Designing a nanobody against a Neisseria MafI family immunity protein

The starting design is a 120-residue nanobody, modelled against a largely helical face of its target, a MafI family immunity protein from Neisseria.

Target: MKTLEKRMKALDKRIMKFGKSLEGRLDARLIESALDYIHYSERFLAFEILCTYIEDFDVRLTEQESREISFINKEFEIESTSD

Starting design: EVQLLESGGGEVQPGGSLRLSCAASGFTFGIIAMSWYRQAPGKQREWVSVILPDGYTLYAESVKGRFTISRDNAKNTLYLQMSSLRAEDTAVYYCARLDKRSPRSIYKSWGQGTLVTVKP

In silico complex, binder last:
Amino acid sequence: MKTLEKRMKALDKRIMKFGKSLEGRLDARLIESALDYIHYSERFLAFEILCTYIEDFDVRLTEQESREISFINKEFEIESTSD
Amino acid sequence: EVQLLESGGGEVQPGGSLRLSCAASGFTFGIIAMSWYRQAPGKQREWVSVILPDGYTLYAESVKGRFTISRDNAKNTLYLQMSSLRAEDTAVYYCARLDKRSPRSIYKSWGQGTLVTVKP
């Protein structure tokens, strides 16, 4: 439990950093609104909302950002299976 | 159960106006971001506008200045006021919200749509 908690808190920080990296390409209020869900322990919802906005607003991602999305999705898979 | 029902579509001349409504039920409307999308024949569904719970609004560049999104939380209703309509605005219009399919899965919930036709 302690190791999983640390891993999920690290994931929260990655999602927040990823969301903030979109400033200038995605409206800052939409980013803030999505990331606010992390403060209510809804990290999955926060991330999925960001991905929805990326698609809806045709946000062009760098190769690094695309890899970050893949990493975060994989972390959610690991959390689901390690239950 | 989430239910979204669009209405107010119809035929209108170029330069005309229409007001679309979306009646919502099955969730706490006032705390959810709500959106309008549209789909023209043979095209992909595209985002039109969003309104956040606090009233902050954004619009697609193609409709900015012509469309106004609003909400009435007491009536659980989302609106889209369309003016200066053009032929390229012809589409089926959908209201939407994000919805949970499971604790780890979300998707957009959609209404059936309402047709807007701008005739020459």

Numbering runs sequentially along each chain, without an antibody scheme. The binder's CDR2 loop lies against target D27, R29, L30 and S33, while CDR3 covers the helix from target F44 to T52 and forms salt bridges with E42 and D56. Binder framework residues Y37 and W47 also meet target D56, and W47 rests on F57. Every structure and outcome here is a computed view of the interface, with nothing measured at the bench.

1. Q: Is the L52F, S105D mutant expected to bind worse than the starting design?

A: Yes, worse, so the start remains the incumbent, our best design so far. Binder L52 in CDR2 rests against target L30 and S33, while S105 in CDR3 grazes F44. The mutant cannot be placed reliably, so crowding by the ring or repulsion of the new acid is only conjecture.

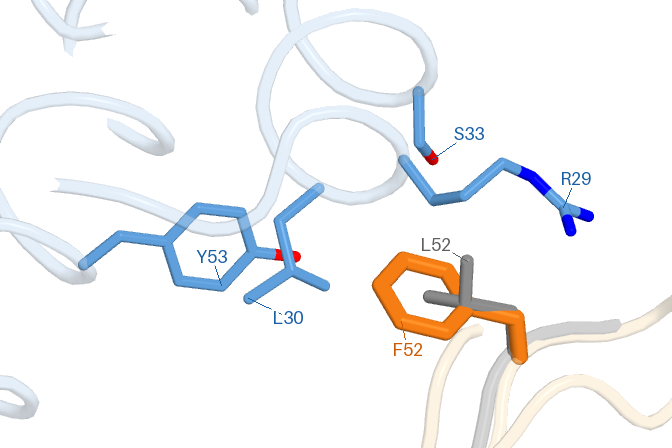
L52F, overlaid on the earlier pose, with the old side chain gray, the new one orange and target R29, L30, S33 and Y53 blue. Each close-up shows one of several predicted models, with close polar atoms joined by dashes; some don't hold up in repeat predictions, and the text doesn't count them.

2. Q: Is the Y56R, I106A mutant predicted to bind more tightly than the incumbent?

A: No, less tightly. Binder Y56 in CDR2 hydrogen-bonds to target D27 and lies against R29, while I106 in CDR3 covers target F44, L45 and E48. No dependable pose emerges, but arginine might repel R29, and alanine offers less hydrophobic surface.

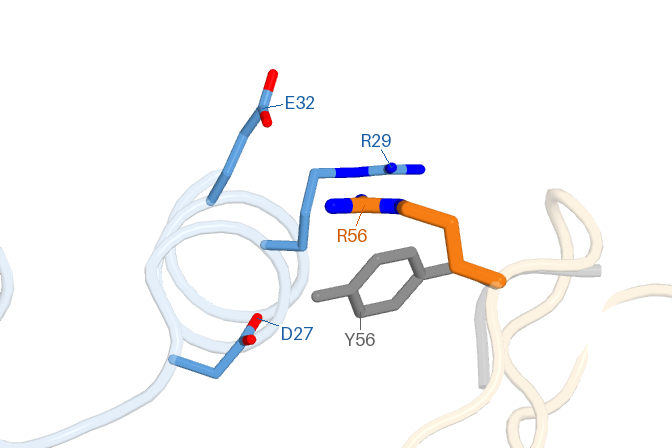
Y56R, overlaid on the earlier pose, with target D27, R29 and E32.

3. Q: The M34D, P103R mutant and the incumbent are predicted to bind about equally. True or false?

A: False; the mutant fares far better and becomes the incumbent. Binder position 34 in CDR1 makes no steady contact before or after. In CDR3, P103 grazes target F44, whereas R103 brushes S41, E42, F44 and L45. Elsewhere, binder I32, K100 and R104 gain packing against target I49, L45 and F44 respectively, while binder L98 leaves I49. Replacing proline may let the loop settle, with a positive charge near E42, but neither swap can be credited alone.

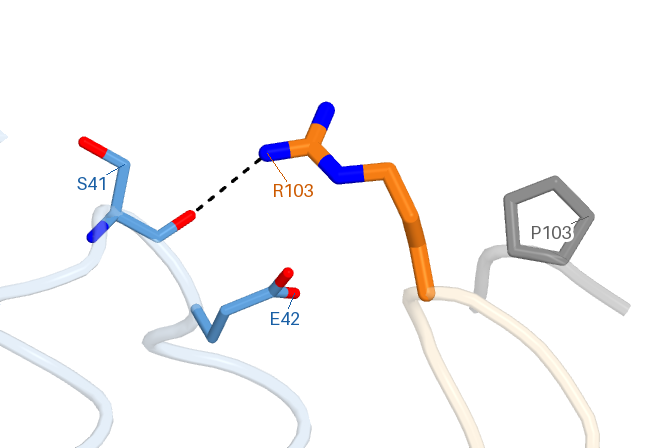
P103R with target S41 and E42.

4. Q: True or false: L58Q with Y107K strengthens predicted binding.

A: True, it improves, and both swaps join the incumbent. In CDR2, binder L58 leans on target D27 and L30; Q58 instead hydrogen-bonds to D27, plausibly because an amide suits a carboxylate better than a hydrocarbon does. Binder position 107 in CDR3 has no steady contact either way, though it could contribute indirectly.

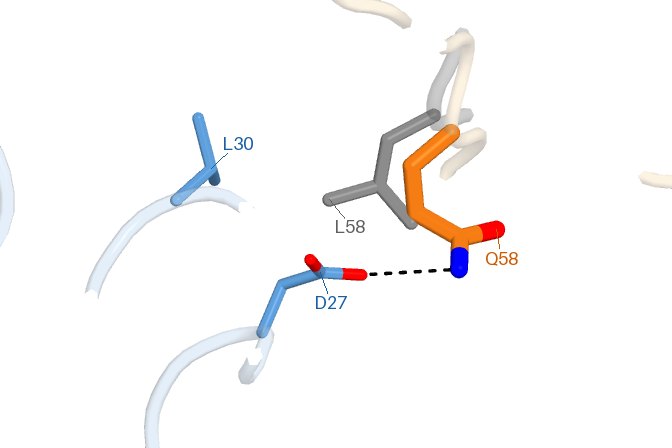
L58Q with target D27 and L30.

5. Q: Is the L98F, R104Y mutant predicted to bind more strongly?

A: No, it appears weaker. In CDR3, binder L98 touches target T52, and F98 adds I49 and Y53. Binder R104, which in the incumbent lies against target F44 and forms a salt bridge with E79, becomes a tyrosine that only skims F44 and L45. The lost charge pair or an awkward fit of F98 may outweigh the added packing.

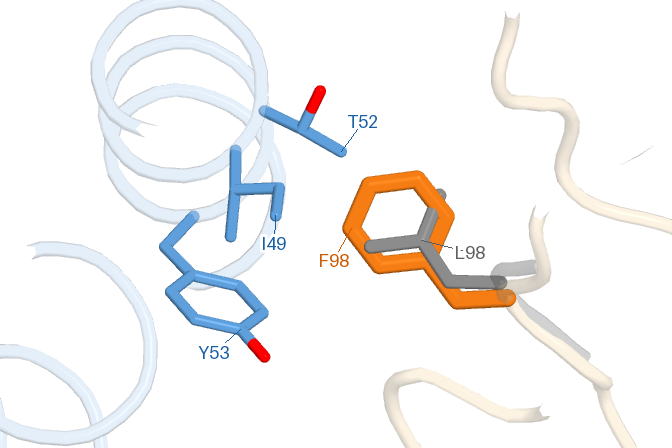
L98F with target I49, T52 and Y53.

6. Q: With L98F and I106V, would you expect a stronger or weaker binder?

A: Weaker, by prediction. Binder F98 again reaches target I49, T52 and Y53. Binder I106, now seated against target E48 and I49, shrinks to a valine that merely brushes L45 and E48. Lost packing may matter, and once more the ring's wider reach brings no net gain.

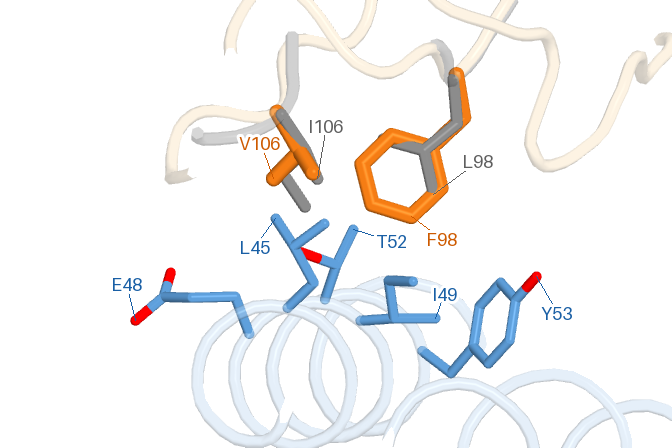
L98F and I106V with target L45, E48, I49, T52 and Y53.

7. Q: Is the D99E, R104Y mutant expected to bind worse?

A: No, about equally, and the incumbent stays. Binder position 99 in CDR3 has no steady contact with either acid in place. Binder Y104 keeps the packing against target F44 but gives up the E79 salt bridge. That bridge therefore seems dispensable, which casts suspicion on L98F in mutant 5 without isolating it.

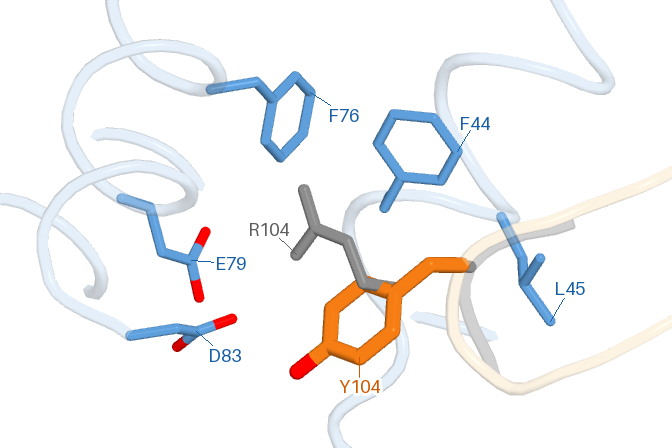
R104Y with target F44, L45, F76, E79 and D83.

8. Q: Is the I32P, A33F mutant modelled as binding more tightly than the incumbent?

A: No, far less tightly. In CDR1, binder I32 rests on target I49, a contact proline loses. Binder A33 grazes target Y53, whereas F33 presses against I49 and Y53. The pose shifts: binder I106 gains target F44 and L45, but binder Y56, L98 and K100 lose their packing against D27, T52 and L45 respectively. A constrained backbone beside a bulky ring may unseat the nanobody.

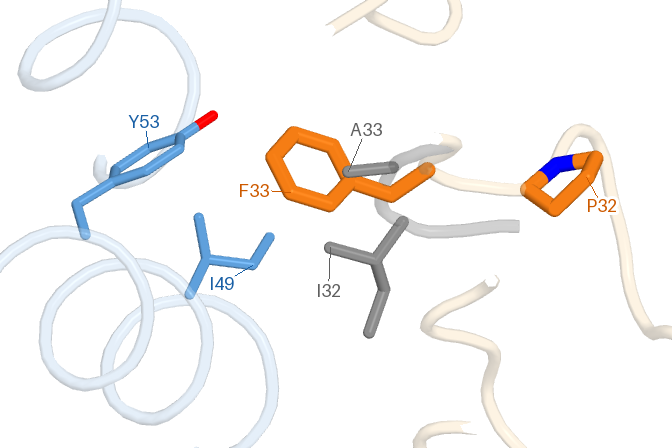
I32P and A33F with target I49 and Y53, the old binder overlaid on the new pose.

9. Q: The L98T, K108N mutant matches the incumbent in computed binding. True or false?

A: False; it is far worse. Binder L98 loses its packing against target T52, and K108, also in CDR3, loses its salt bridge to target D56. Neither replacement makes steady contact, probably because both are too short.

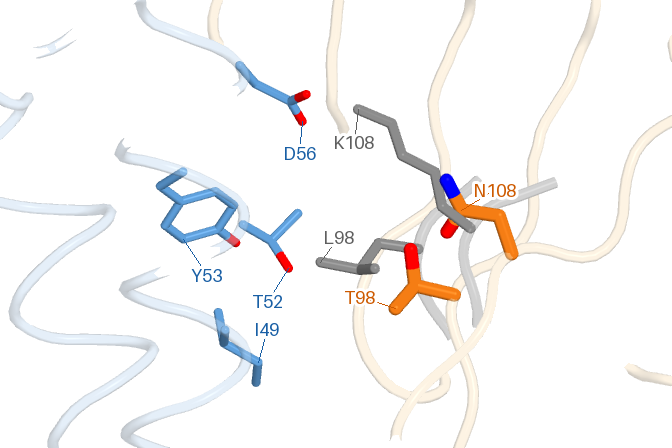
L98T and K108N with target I49, T52, Y53 and D56.

10. Q: True or false: K100R with R103N strengthens modelled binding.

A: False; it is essentially unchanged, and neither swap is kept. In CDR3, binder R100 preserves lysine's salt bridge to target E42 and packing against L45, as suits another long, positive side chain. The incumbent's R103 hydrogen-bonds to the backbone of target S41, whereas N103 only brushes E42, F44 and L45, so that bond appears optional.

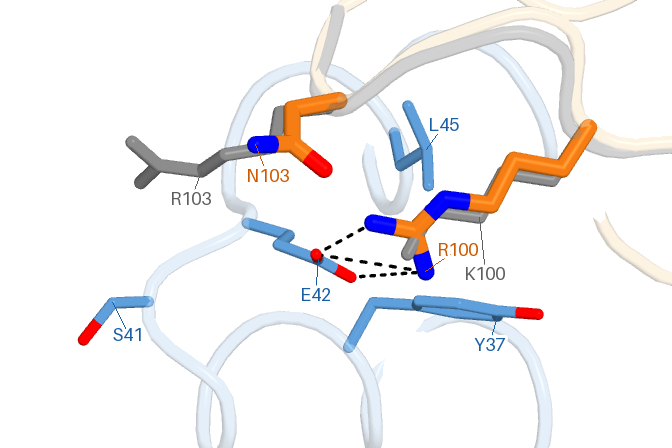
K100R and R103N with target Y37, S41, E42 and L45.

11. Q: Is the Y56P, K108L mutant predicted to bind more strongly?

A: No, it appears far weaker, and its placement is uncertain. Proline cannot supply binder Y56's side-chain hydrogen bond to target D27, and leucine cannot supply binder K108's salt bridge to target D56. Either loss could be responsible.

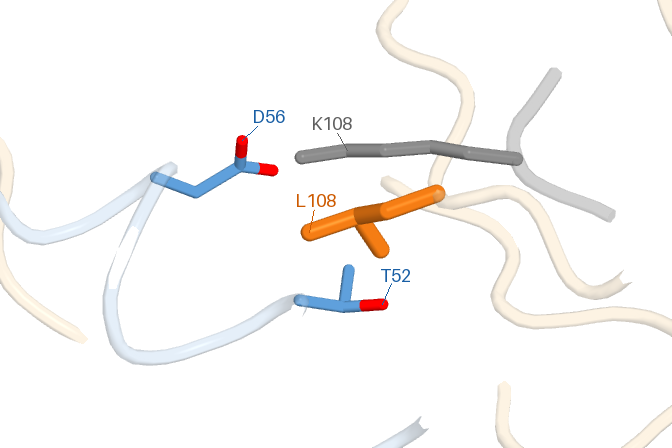
K108L with target T52 and D56.

12. Q: Would you expect R103Y with S105T to give a stronger or weaker binder?

A: Neither; the prediction is comparable, so the incumbent stands. Binder Y103 trades the hydrogen bond to target S41 for light contact with E42 and L45. Binder T105 skims L45 just as serine does. Both positions seem peripheral.

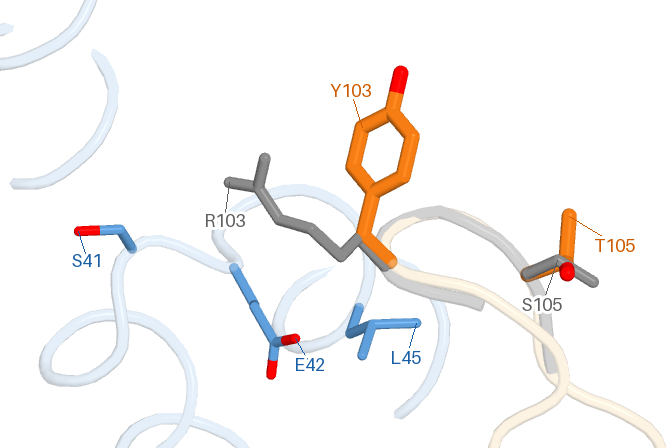
R103Y and S105T with target S41, E42 and L45.

13. Q: Should we expect the Y56Q, R104A mutant to bind worse?

A: Yes, it is predicted to be far worse, with no trustworthy pose. Glutamine can hydrogen-bond but lacks the ring that binder Y56 lays against target D27 and R29. Alanine offers neither binder R104's reach to target F44 nor its charge for E79. Packing may thus suffer in both loops.

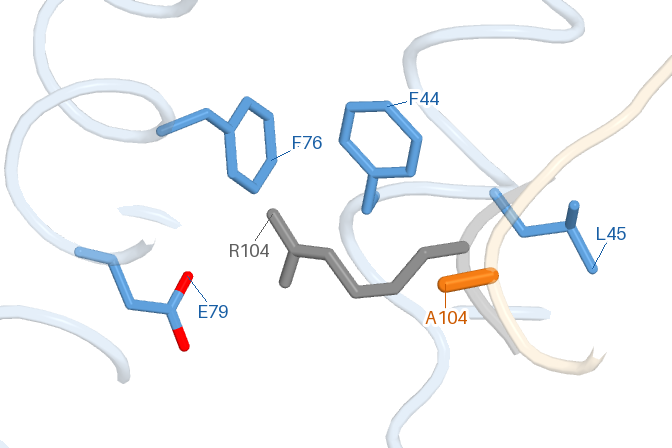
R104A with target F44, L45, F76 and E79.

14. Q: Is the Y56Q, R104E mutant computed to bind more tightly than the incumbent?

A: No, far less tightly, and again the pose is unresolved. Glutamate at binder position 104 could repel target E79, arginine's former partner. Yet this mutant and the previous one both lose the Y56 ring, so charge reversal need not be the cause.

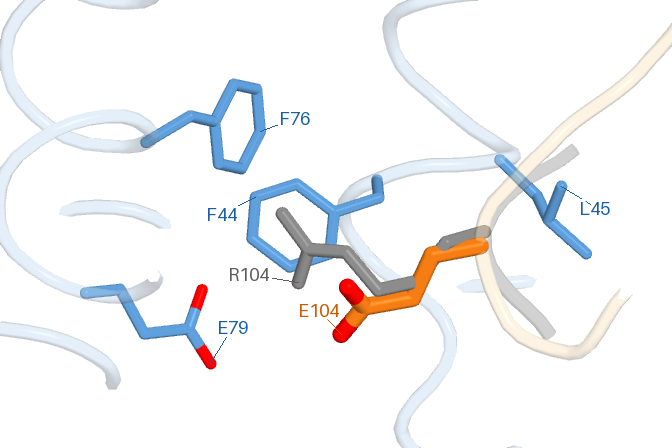
R104E with target F44, L45, F76 and E79.

15. Q: The L98N, K100T mutant and the incumbent have about equal predicted affinity. True or false?

A: False; the mutant is far worse and cannot be positioned with confidence. Asparagine puts a polar group where binder L98 meets target T52. Threonine lacks the charge and length that binder K100 offers target E42 and L45. Together they probably loosen CDR3's hold.

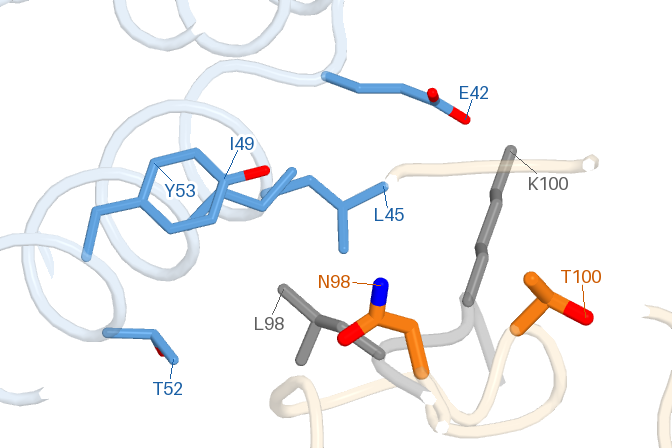
L98N and K100T, overlaid on the earlier pose, with target E42, L45, I49, T52 and Y53.

16. Q: True or false: Y56S with S102F improves computed binding.

A: False; it gets far weaker. Binder S56 loses target D27 and only grazes R29, while F102 in CDR3 loses serine's light touch on target L45. Binder Q58 and L98 gain packing against target R29 and I49 respectively. However, binder L52 leaves target L30, Q58 loses its hydrogen bond to D27, and K100 loses its bridge to E42. The tyrosine may brace the wider interface, although S102F could share the blame.

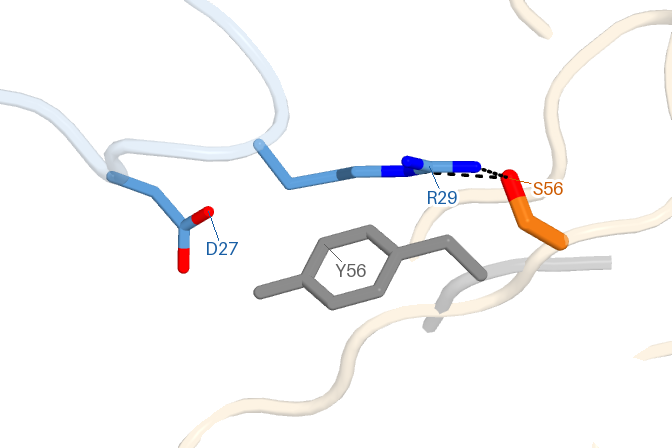
Y56S with target D27 and R29.

17. Q: Is the I32W, Q58Y mutant predicted to bind more strongly?

A: No, it appears far weaker. Large aromatics replace binder I32, which sits on target I49, and binder Q58, which hydrogen-bonds to target D27. Crowding is plausible, but there is no reliable pose to confirm it.

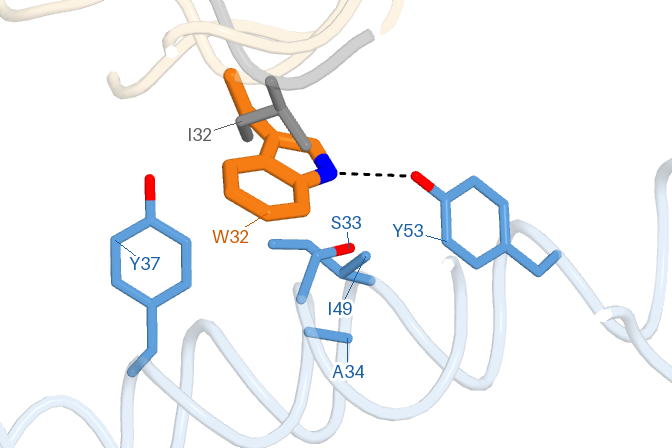
I32W with target S33, A34, Y37, I49 and Y53.

18. Q: Given L52W and I106E, would you predict a stronger or weaker binder?

A: The prediction is far weaker, with no settled placement. Tryptophan may be too large where binder L52 meets target L30. Glutamate in place of binder I106 would face acidic E48 and hydrophobic I49 on the target, probably suiting neither.

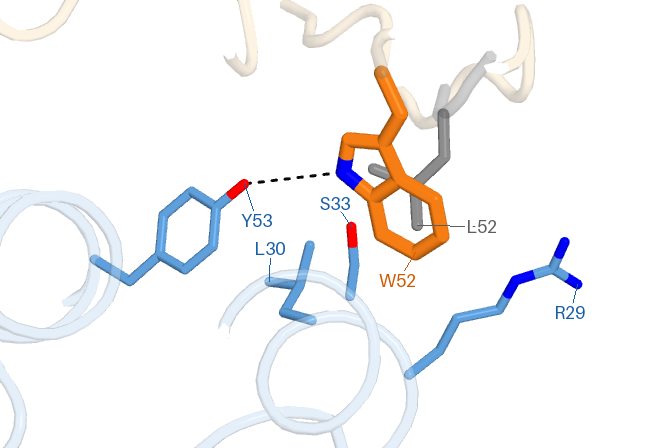
L52W with target R29, L30, S33 and Y53.

The best design overall is mutant 4, carrying M34D, L58Q, P103R and Y107K. It is predicted to bind far better than the start, with moderate confidence in its modelled interface.

Final design: EVQLLESGGGEVQPGGSLRLSCAASGFTFGIIADSWYRQAPGKQREWVSVILPDGYTQYAESVKGRFTISRDNAKNTLYLQMSSLRAEDTAVYYCARLDKRSRRSIKKSWGQGTLVTVKP

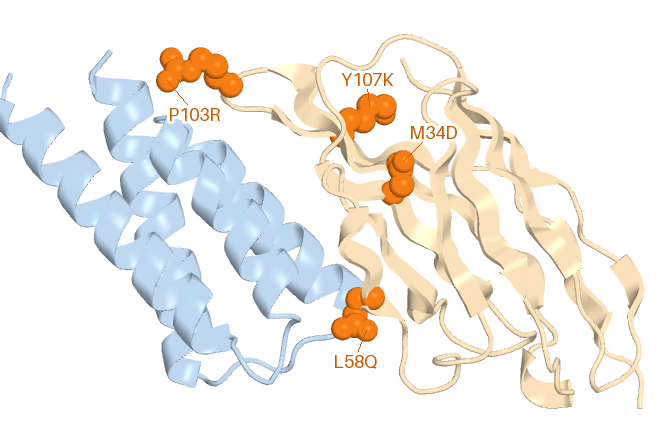
The final complex, with the target pale blue, the binder pale orange and the side chains from M34D, L58Q, P103R and Y107K as orange spheres.

What, then, does this target want? Since the swaps come in pairs, preferences at single positions remain inferences. The predictions favor binder Y56 against target D27 and R29, with Q58 as another hydrogen-bond partner for D27. They favor medium-sized aliphatic side chains at binder positions 32, 52, 98 and 106, facing target I49, L30, T52 and E48/I49 respectively. They also favor long, positive side chains opposite the target's acids: lysine or arginine at binder 100 for E42, and lysine at 108 for D56. Binder Y37, W47 and V50 complete the interface but are untested.

Keep binder D34 and K107, which arrive with the gains despite making no steady contact. Binder position 103 accepts arginine, asparagine or tyrosine, and 104 appears to tolerate tyrosine when packing against target F44 survives. The predictions argue against replacing binder Y56, removing the charge at 100 or 108, putting proline at 32 with a ring at 33, or making the aliphatic contacts bulky, shorter or polar.